The binder covers a patch of charged helices and adjoining loops and strands on a nucleotidyltransferase domain-containing protein from the Terrabacteria group. All structures and binding outcomes described here are computed rather than measured.

Target sequence: MSDKPPTLEQLLTQARSRIQITEEEIKEARRRRELIARALRKAFPGSRVYFNGSLAHGDALTPLTDIDLGIVIAEAKDTHGPGTKGPRDLMDRAADAIRDALGEEFPKLTVTVEGCTRAVLVRFGDPVHAGEKDFTADVICAIDSADALGLFIPKAPGWSRSDPETHTRMVRQAIEDTRVAFAHIVRLLKHWNRSNGMPLVSWNIKALALGCITAPTTQLAGLSEWFTHAADELDKGLTEDPARVAEKPIKLGKDWTRTQVVTALRDAGKRLDEAARLERDLYPLLAHDELAKLFDDEEMLPRPDQDAVRAEEARRIQRSRNGAPATGTGAGAGRPRVPVRSWAP

Starting minibinder, 88 residues: GPSLADLNEGIKLLDELLVLLETQGDKVDLETAGEMLKRVSKMLEIFRGDYDIAERVEQIQIKLWQGFPTQSIRDDVIEAREFLKRRR

A model of the two together, with the target as the first chain:
Amino acid sequence: MSDKPPTLEQLLTQARSRIQITEEEIKEARRRRELIARALRKAFPGSRVYFNGSLAHGDALTPLTDIDLGIVIAEAKDTHGPGTKGPRDLMDRAADAIRDALGEEFPKLTVTVEGCTRAVLVRFGDPVHAGEKDFTADVICAIDSADALGLFIPKAPGWSRSDPETHTRMVRQAIEDTRVAFAHIVRLLKHWNRSNGMPLVSWNIKALALGCITAPTTQLAGLSEWFTHAADELDKGLTEDPARVAEKPIKLGKDWTRTQVVTALRDAGKRLDEAARLERDLYPLLAHDELAKLFDDEEMLPRPDQDAVRAEEARRIQRSRNGAPATGTGAGAGRPRVPVRSWAP
Amino acid sequence: GPSLADLNEGIKLLDELLVLLETQGDKVDLETAGEMLKRVSKMLEIFRGDYDIAERVEQIQIKLWQGFPTQSIRDDVIEAREFLKRRR
């Protein structure tokens, strides 16, 4: 048992380990992804599969419940592009291939194209963790764009432009440039996002991080920089595609206005900065408690002993009062001070 | 399949990973993880067309990104190295 309270940086490392995916999740997700990839390659010979999403970006969290991949369908470049057949035929053929290849191993498998505008939805009907949510895959049936700048991605009945392969390269380069710190900070931010009502889509978190987490840094410093940067940028407008391929900016979380998101980011940044100040002022339990409130998840980041927190707050208040000028009347002869420590739970 | 030169380069890079891991405690520090990831990236380029090799290298990459225990990463590096040696 440690005799010293952990630092904020140590607490962040402990919290990150509690949200880390397991080796079993990695192996099973990769296995299912490869089963889909093989089915797609068989259906569309000469085409390339690419991987996307959190597993490909180093920011997957436990429990892992989905995977993302796409296929760039070589045969369809001249026959299904804008103004022609469109993506639905490709999505139907991909769905049939997946059903045929996976249906025996996954007897509860469903593969949905009806009502899907962007991706074929695969529901395995077999969770990776017993008793957890079903495991799913989003499968994008893409074609190369005519100008070789990224892909046409389905937006049924038509297409939209995106470059998910460049997004993955940019994220992986940022991880390399920061000696992994980018991935660590993004995973913490994704968990913060989940605990705070999903103000942002996960890609928006990463796109903003590409603009401010560019060199090796501590998790504490990187989080503080990200909250400031994200709030400042979103105060100016929505986030543009860092690959400069997609025509529309990145959407916010469902039912969130830009003003609400900026407010949430600034409030989170202030709380984190207060935690850092409390640590610098040698109030480690108060700092720990502030950090725990930021994430608001007892399993991820447990709060410290609350009696000890109250005792430390009482000491902090006493020091603040002792630093104030005396009234000149021999202050301290009045009513006894009641400690901030709770004597009434 | 991959050439003999590619397999020998892959084995060399995996040996360099083992050397880097020799100085590490229970967790790989960020500087060392960064150096390991440079070599992992080179291997993924070399073996892009071989799914079995690329899969093993990608697992090492994911574990480095996630901060897995040093021994878990070392075990994967050793297994990948032995796999490449059998392919020569």

Replaced residues belong to the binder, and the partners they contact belong to the target.

The first mutant is I62A+L64A, in helix 3, where Ile62 rests on Ile26 and Leu55 and Leu64 grazes Val180. Introduced into the starting design, the pair produces a predicted gain in binding and is kept. Ala62 only brushes Ile26 and Arg30, and Ala64 has no lasting partner, but binder helix 2 gains contacts with Arg169, Arg172 and Val180, suggesting that the binder settles differently.

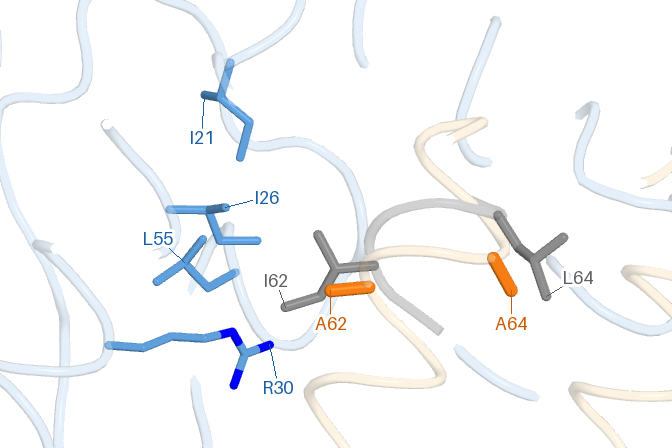
I62A+L64A beside target Ile26, Arg30 and Leu55, with old side chains gray, new ones orange and target residues blue. Here and below, any dashes link polar atoms that lie close in one sampled model; the description keeps to bonds found in a majority of the models.

L37F alters a helix 2 leucine lightly touching Ile175, Glu176 and Val180. Engineered into the best design so far, it greatly loosens modelled binding and is dropped. Phe37 lies against Arg172 and Glu176 while binder Leu30, Leu44 and Glu45 lose contacts, so the ring may displace the helix.

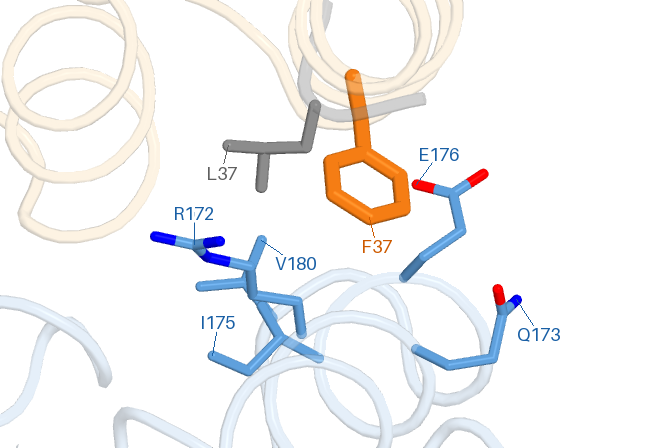
L37F beside target Arg172, Ile175, Glu176 and Val180.

A62I returns isoleucine where alanine scarcely reaches Ile26 and Arg30. If we introduce it, we see tighter predicted binding, and it is carried forward. Ile62 again meets Ile26 and Leu55, probably filling a hydrophobic gap. This points to L64A as the source of the earlier gain.

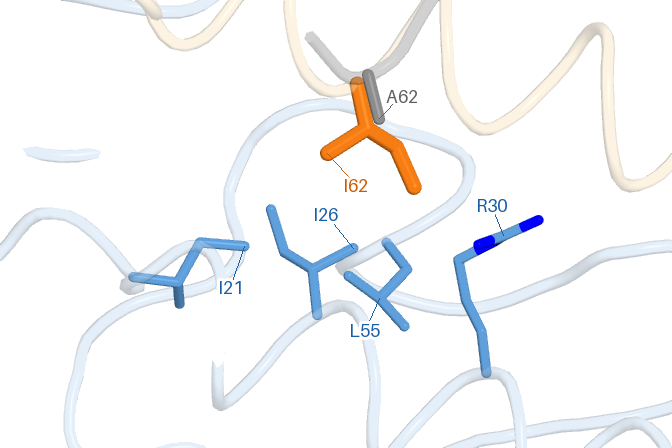
A62I beside target Ile26, Arg30 and Leu55.

In S41N+Q66Y, the original Ser41 hydrogen-bonds to Glu176, and Gln66 touches Ile21 and bonds to Gln20 and Arg187. The mutant is predicted to bind more tightly than the best design so far, and both replacements stay. Asn41 adds a hydrogen bond to the Arg172 backbone, while Tyr66 nestles among Gln20, Ile21, Gly58 and Arg187 and bonds to the backbones of Gly58 and Ala60. Either may help by reaching main-chain groups.

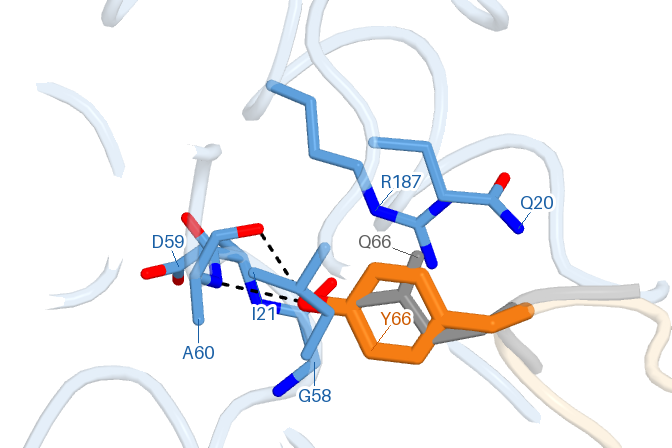
Q66Y among target Gln20, Ile21, Gly58, Ala60 and Arg187.

E58S+W65V changes helix 3, where Glu58 touches Phe51 and forms salt bridges with Arg30 and Arg33, and Trp65 spans Ala56, His57, Gly58, Arg172 and Ile175. The pair produces no net change in computed binding and is set aside. Ser58 retains Phe51, and Val65 retains Ile175 and a backbone hydrogen bond with Arg187. A new bridge from binder Glu55 to target Arg33 may offset the losses.

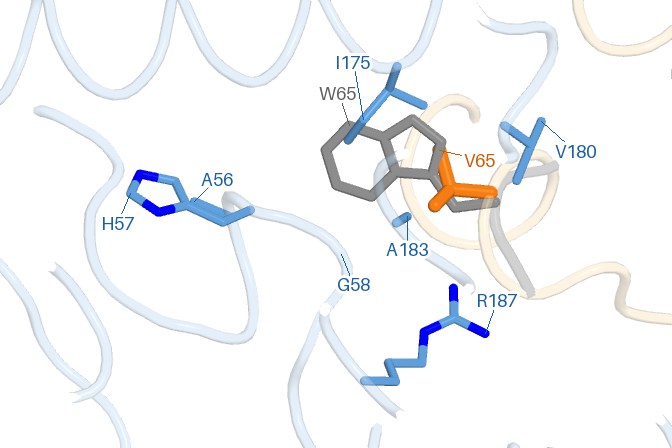
W65V near target Ala56, His57, Ile175 and Arg187.

L30F+Q61F replaces Leu30, which sits on Val180 and His184, and Gln61, which skims Arg172. Built into the best design so far, it sharply loosens predicted binding and is discarded. Phe30 keeps the same partners and Phe61 presses on Gly58, Arg172 and Ile175, but binder Glu55 and Glu58 each lose a bond to target Arg30. Either ring could be crowding the interface.

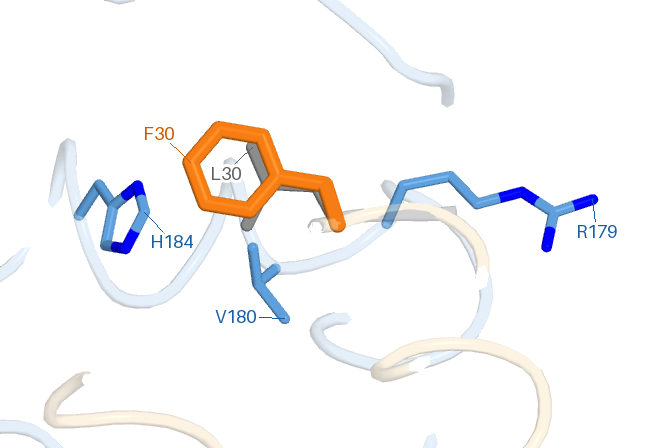
L30F beside target Val180 and His184.

K38Y+R48V affects Lys38, lying against Glu176, and the binder's loop residue Arg48, which pairs with Glu165 close to the target's own Arg48 and Arg169. If we introduce both, modelled binding holds steady, and neither is kept. Tyr38 still meets Glu176, and Val48 hardly reaches Glu165. Lost attraction and relieved repulsion may cancel.

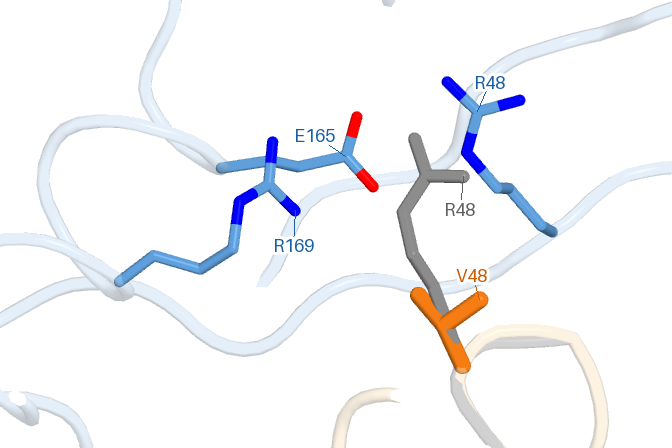
Binder R48V near target Arg48, Glu165 and Arg169.

E45D+W65Y alters Glu45, salt-bridged to Arg169, and Trp65, lying between the target's Gly58 loop and Ile175 helix. Predicted binding is on par with the best design so far, which stands. Asp45 just brushes Arg169, while Tyr65 holds His57, Gly58, Ile175 and Arg187. Neither the bridge nor the full indole appears essential.

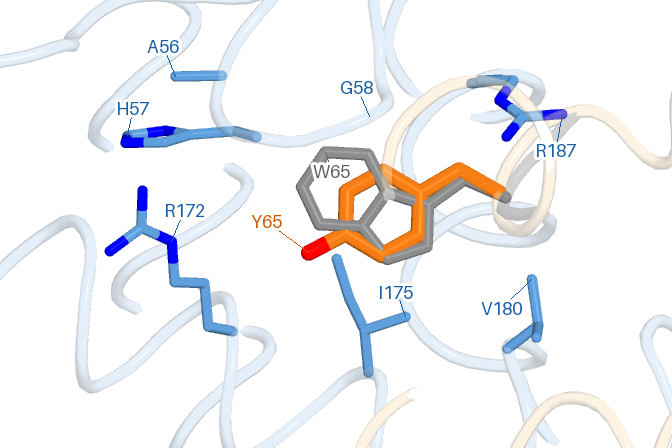
W65Y among target His57, Gly58, Ile175 and Arg187.

E58F+Y66Q removes the carboxylate facing Arg30 and Arg33 and the tyrosine bonded to Gly58 and Ala60. It produces a loss in computed binding and is not retained. Phe58 contacts Arg33, Phe51, Leu55 and Ala56, whereas Gln66 keeps only Gln20 and Ile21. Losing the tyrosine's hold on the loops is a plausible cause, though the salt bridges go too.

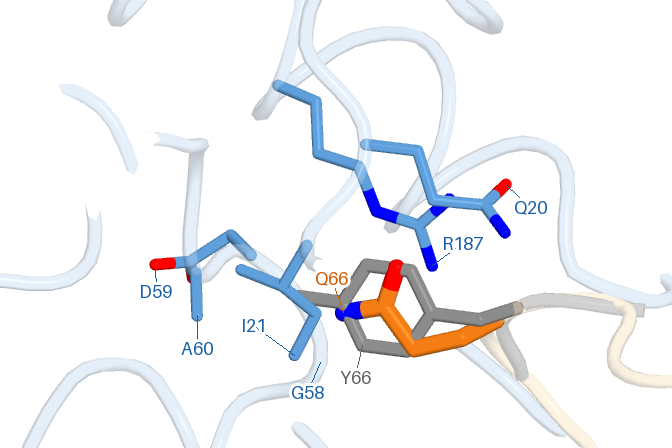
Y66Q among target Gln20, Ile21, Gly58 and Ala60.

G34D+L37M changes helix 2, where Gly34 skirts Glu176 and Arg179 and Leu37 now rests on Ile175 and Glu176. The pair greatly loosens predicted binding and is dropped. The binder sits in a different orientation, with Asp34 bridging to Lys27 and both new residues near Glu23. Aspartate may be repelled by Glu176 at the original site, or methionine may fit less well than leucine.

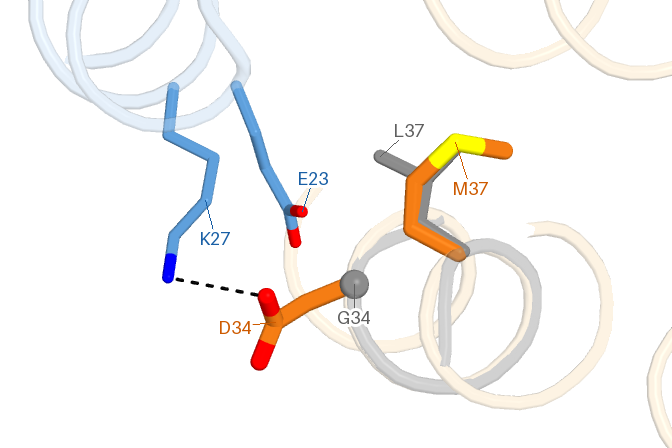
G34D+L37M near target Glu23 and Lys27, with the old binder superimposed on the new pose.

K38A trims the lysine lying against Glu176. If we introduce it, we see steady modelled binding, and lysine stays. Ala38 still touches Glu176, suggesting that the positive charge adds little.

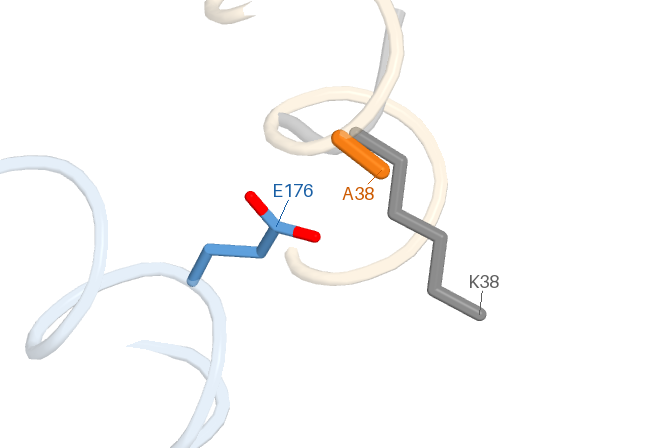
K38A beside target Glu176.

In E31I+Q59T, the outgoing Glu31 grazes Arg179, and Gln59 leans on and hydrogen-bonds to Arg30. The mutant is expected to bind about as well as the best design so far and is not adopted. Thr59 preserves both interactions with Arg30, which may explain the tolerance, and Ile31 settles against Arg179 without evident benefit.

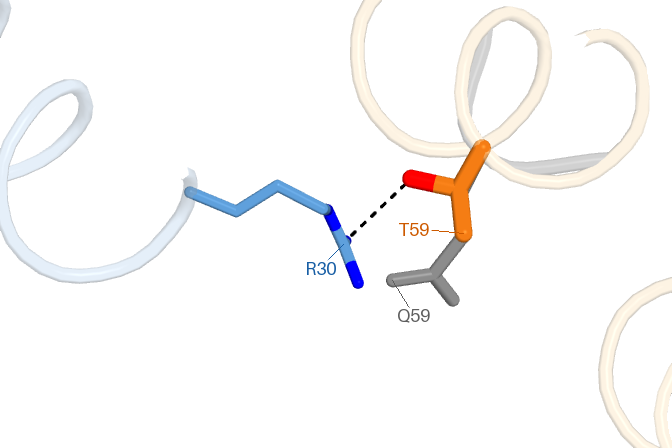
Q59T beside target Arg30.

A33Y+K38D replaces Ala33, in faint contact with Val180, and Lys38, against Glu176. It produces a predicted loss in binding and is discarded. Tyr33 covers Val180, and Asp38 puts a negative charge beside Glu176. Since uncharged residues are tolerated at position 38, repulsion is a likely cause, although the tyrosine's bulk may contribute.

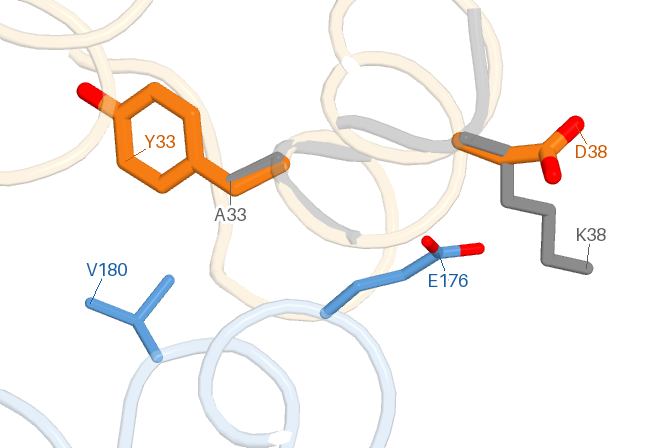
A33Y+K38D beside target Glu176 and Val180.

E58F+W65Q replaces the glutamate bridging to Arg30 and Arg33 and the tryptophan reaching from Ala56 across to Ile175. Engineered into the best design so far, it preserves computed binding and is not carried forward. Phe58 spreads over Arg33, Phe51, Leu55 and Ala56, perhaps compensating for its lost charge, while Gln65 keeps Ile175 and the backbone bond with Arg187. This implicates Y66Q in the loss seen with E58F+Y66Q.

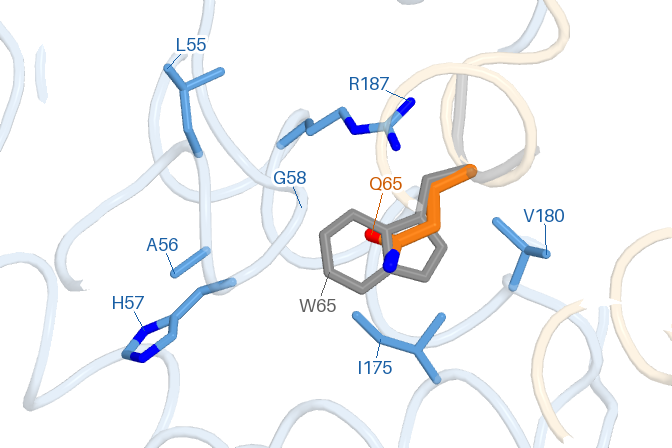
W65Q near target Ala56, His57, Ile175 and Arg187.

The best design overall is S41N+L64A+Q66Y, predicted to bind far better than the start: GPSLADLNEGIKLLDELLVLLETQGDKVDLETAGEMLKRVNKMLEIFRGDYDIAERVEQIQIKAWYGFPTQSIRDDVIEAREFLKRRR

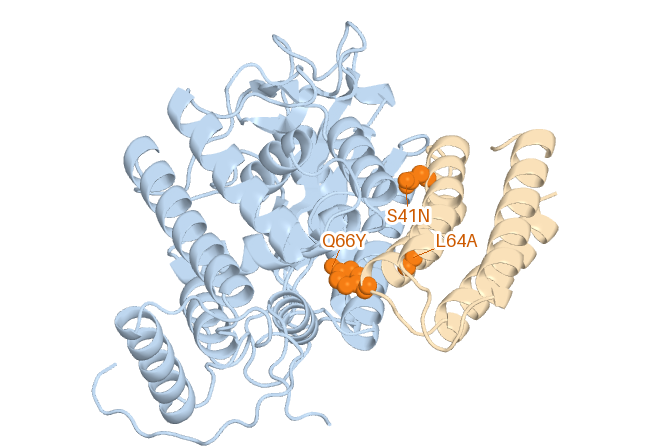
The final complex, with the target pale blue, the binder pale orange and the side chains of S41N+L64A+Q66Y as orange spheres.

On binder helix 3, the predictions favor a hydrophobic Ile62 against target Ile26, a small residue at 64, and Tyr66 hydrogen-bonded to the target's loop backbone. On helix 2, they favor leucines at 30 and 37 over target Val180, His184 and Ile175, with a polar Asn41 whose separate contribution is unresolved. Binder positions 58 and 65 make broad contacts yet accept varied side chains in the combinations tried. The predictions disfavor phenylalanine at 37 and, less certainly because the replacements come in pairs, aromatic bulk at 30, 33 or 61 and acidic residues at 34 or 38, near target Glu176.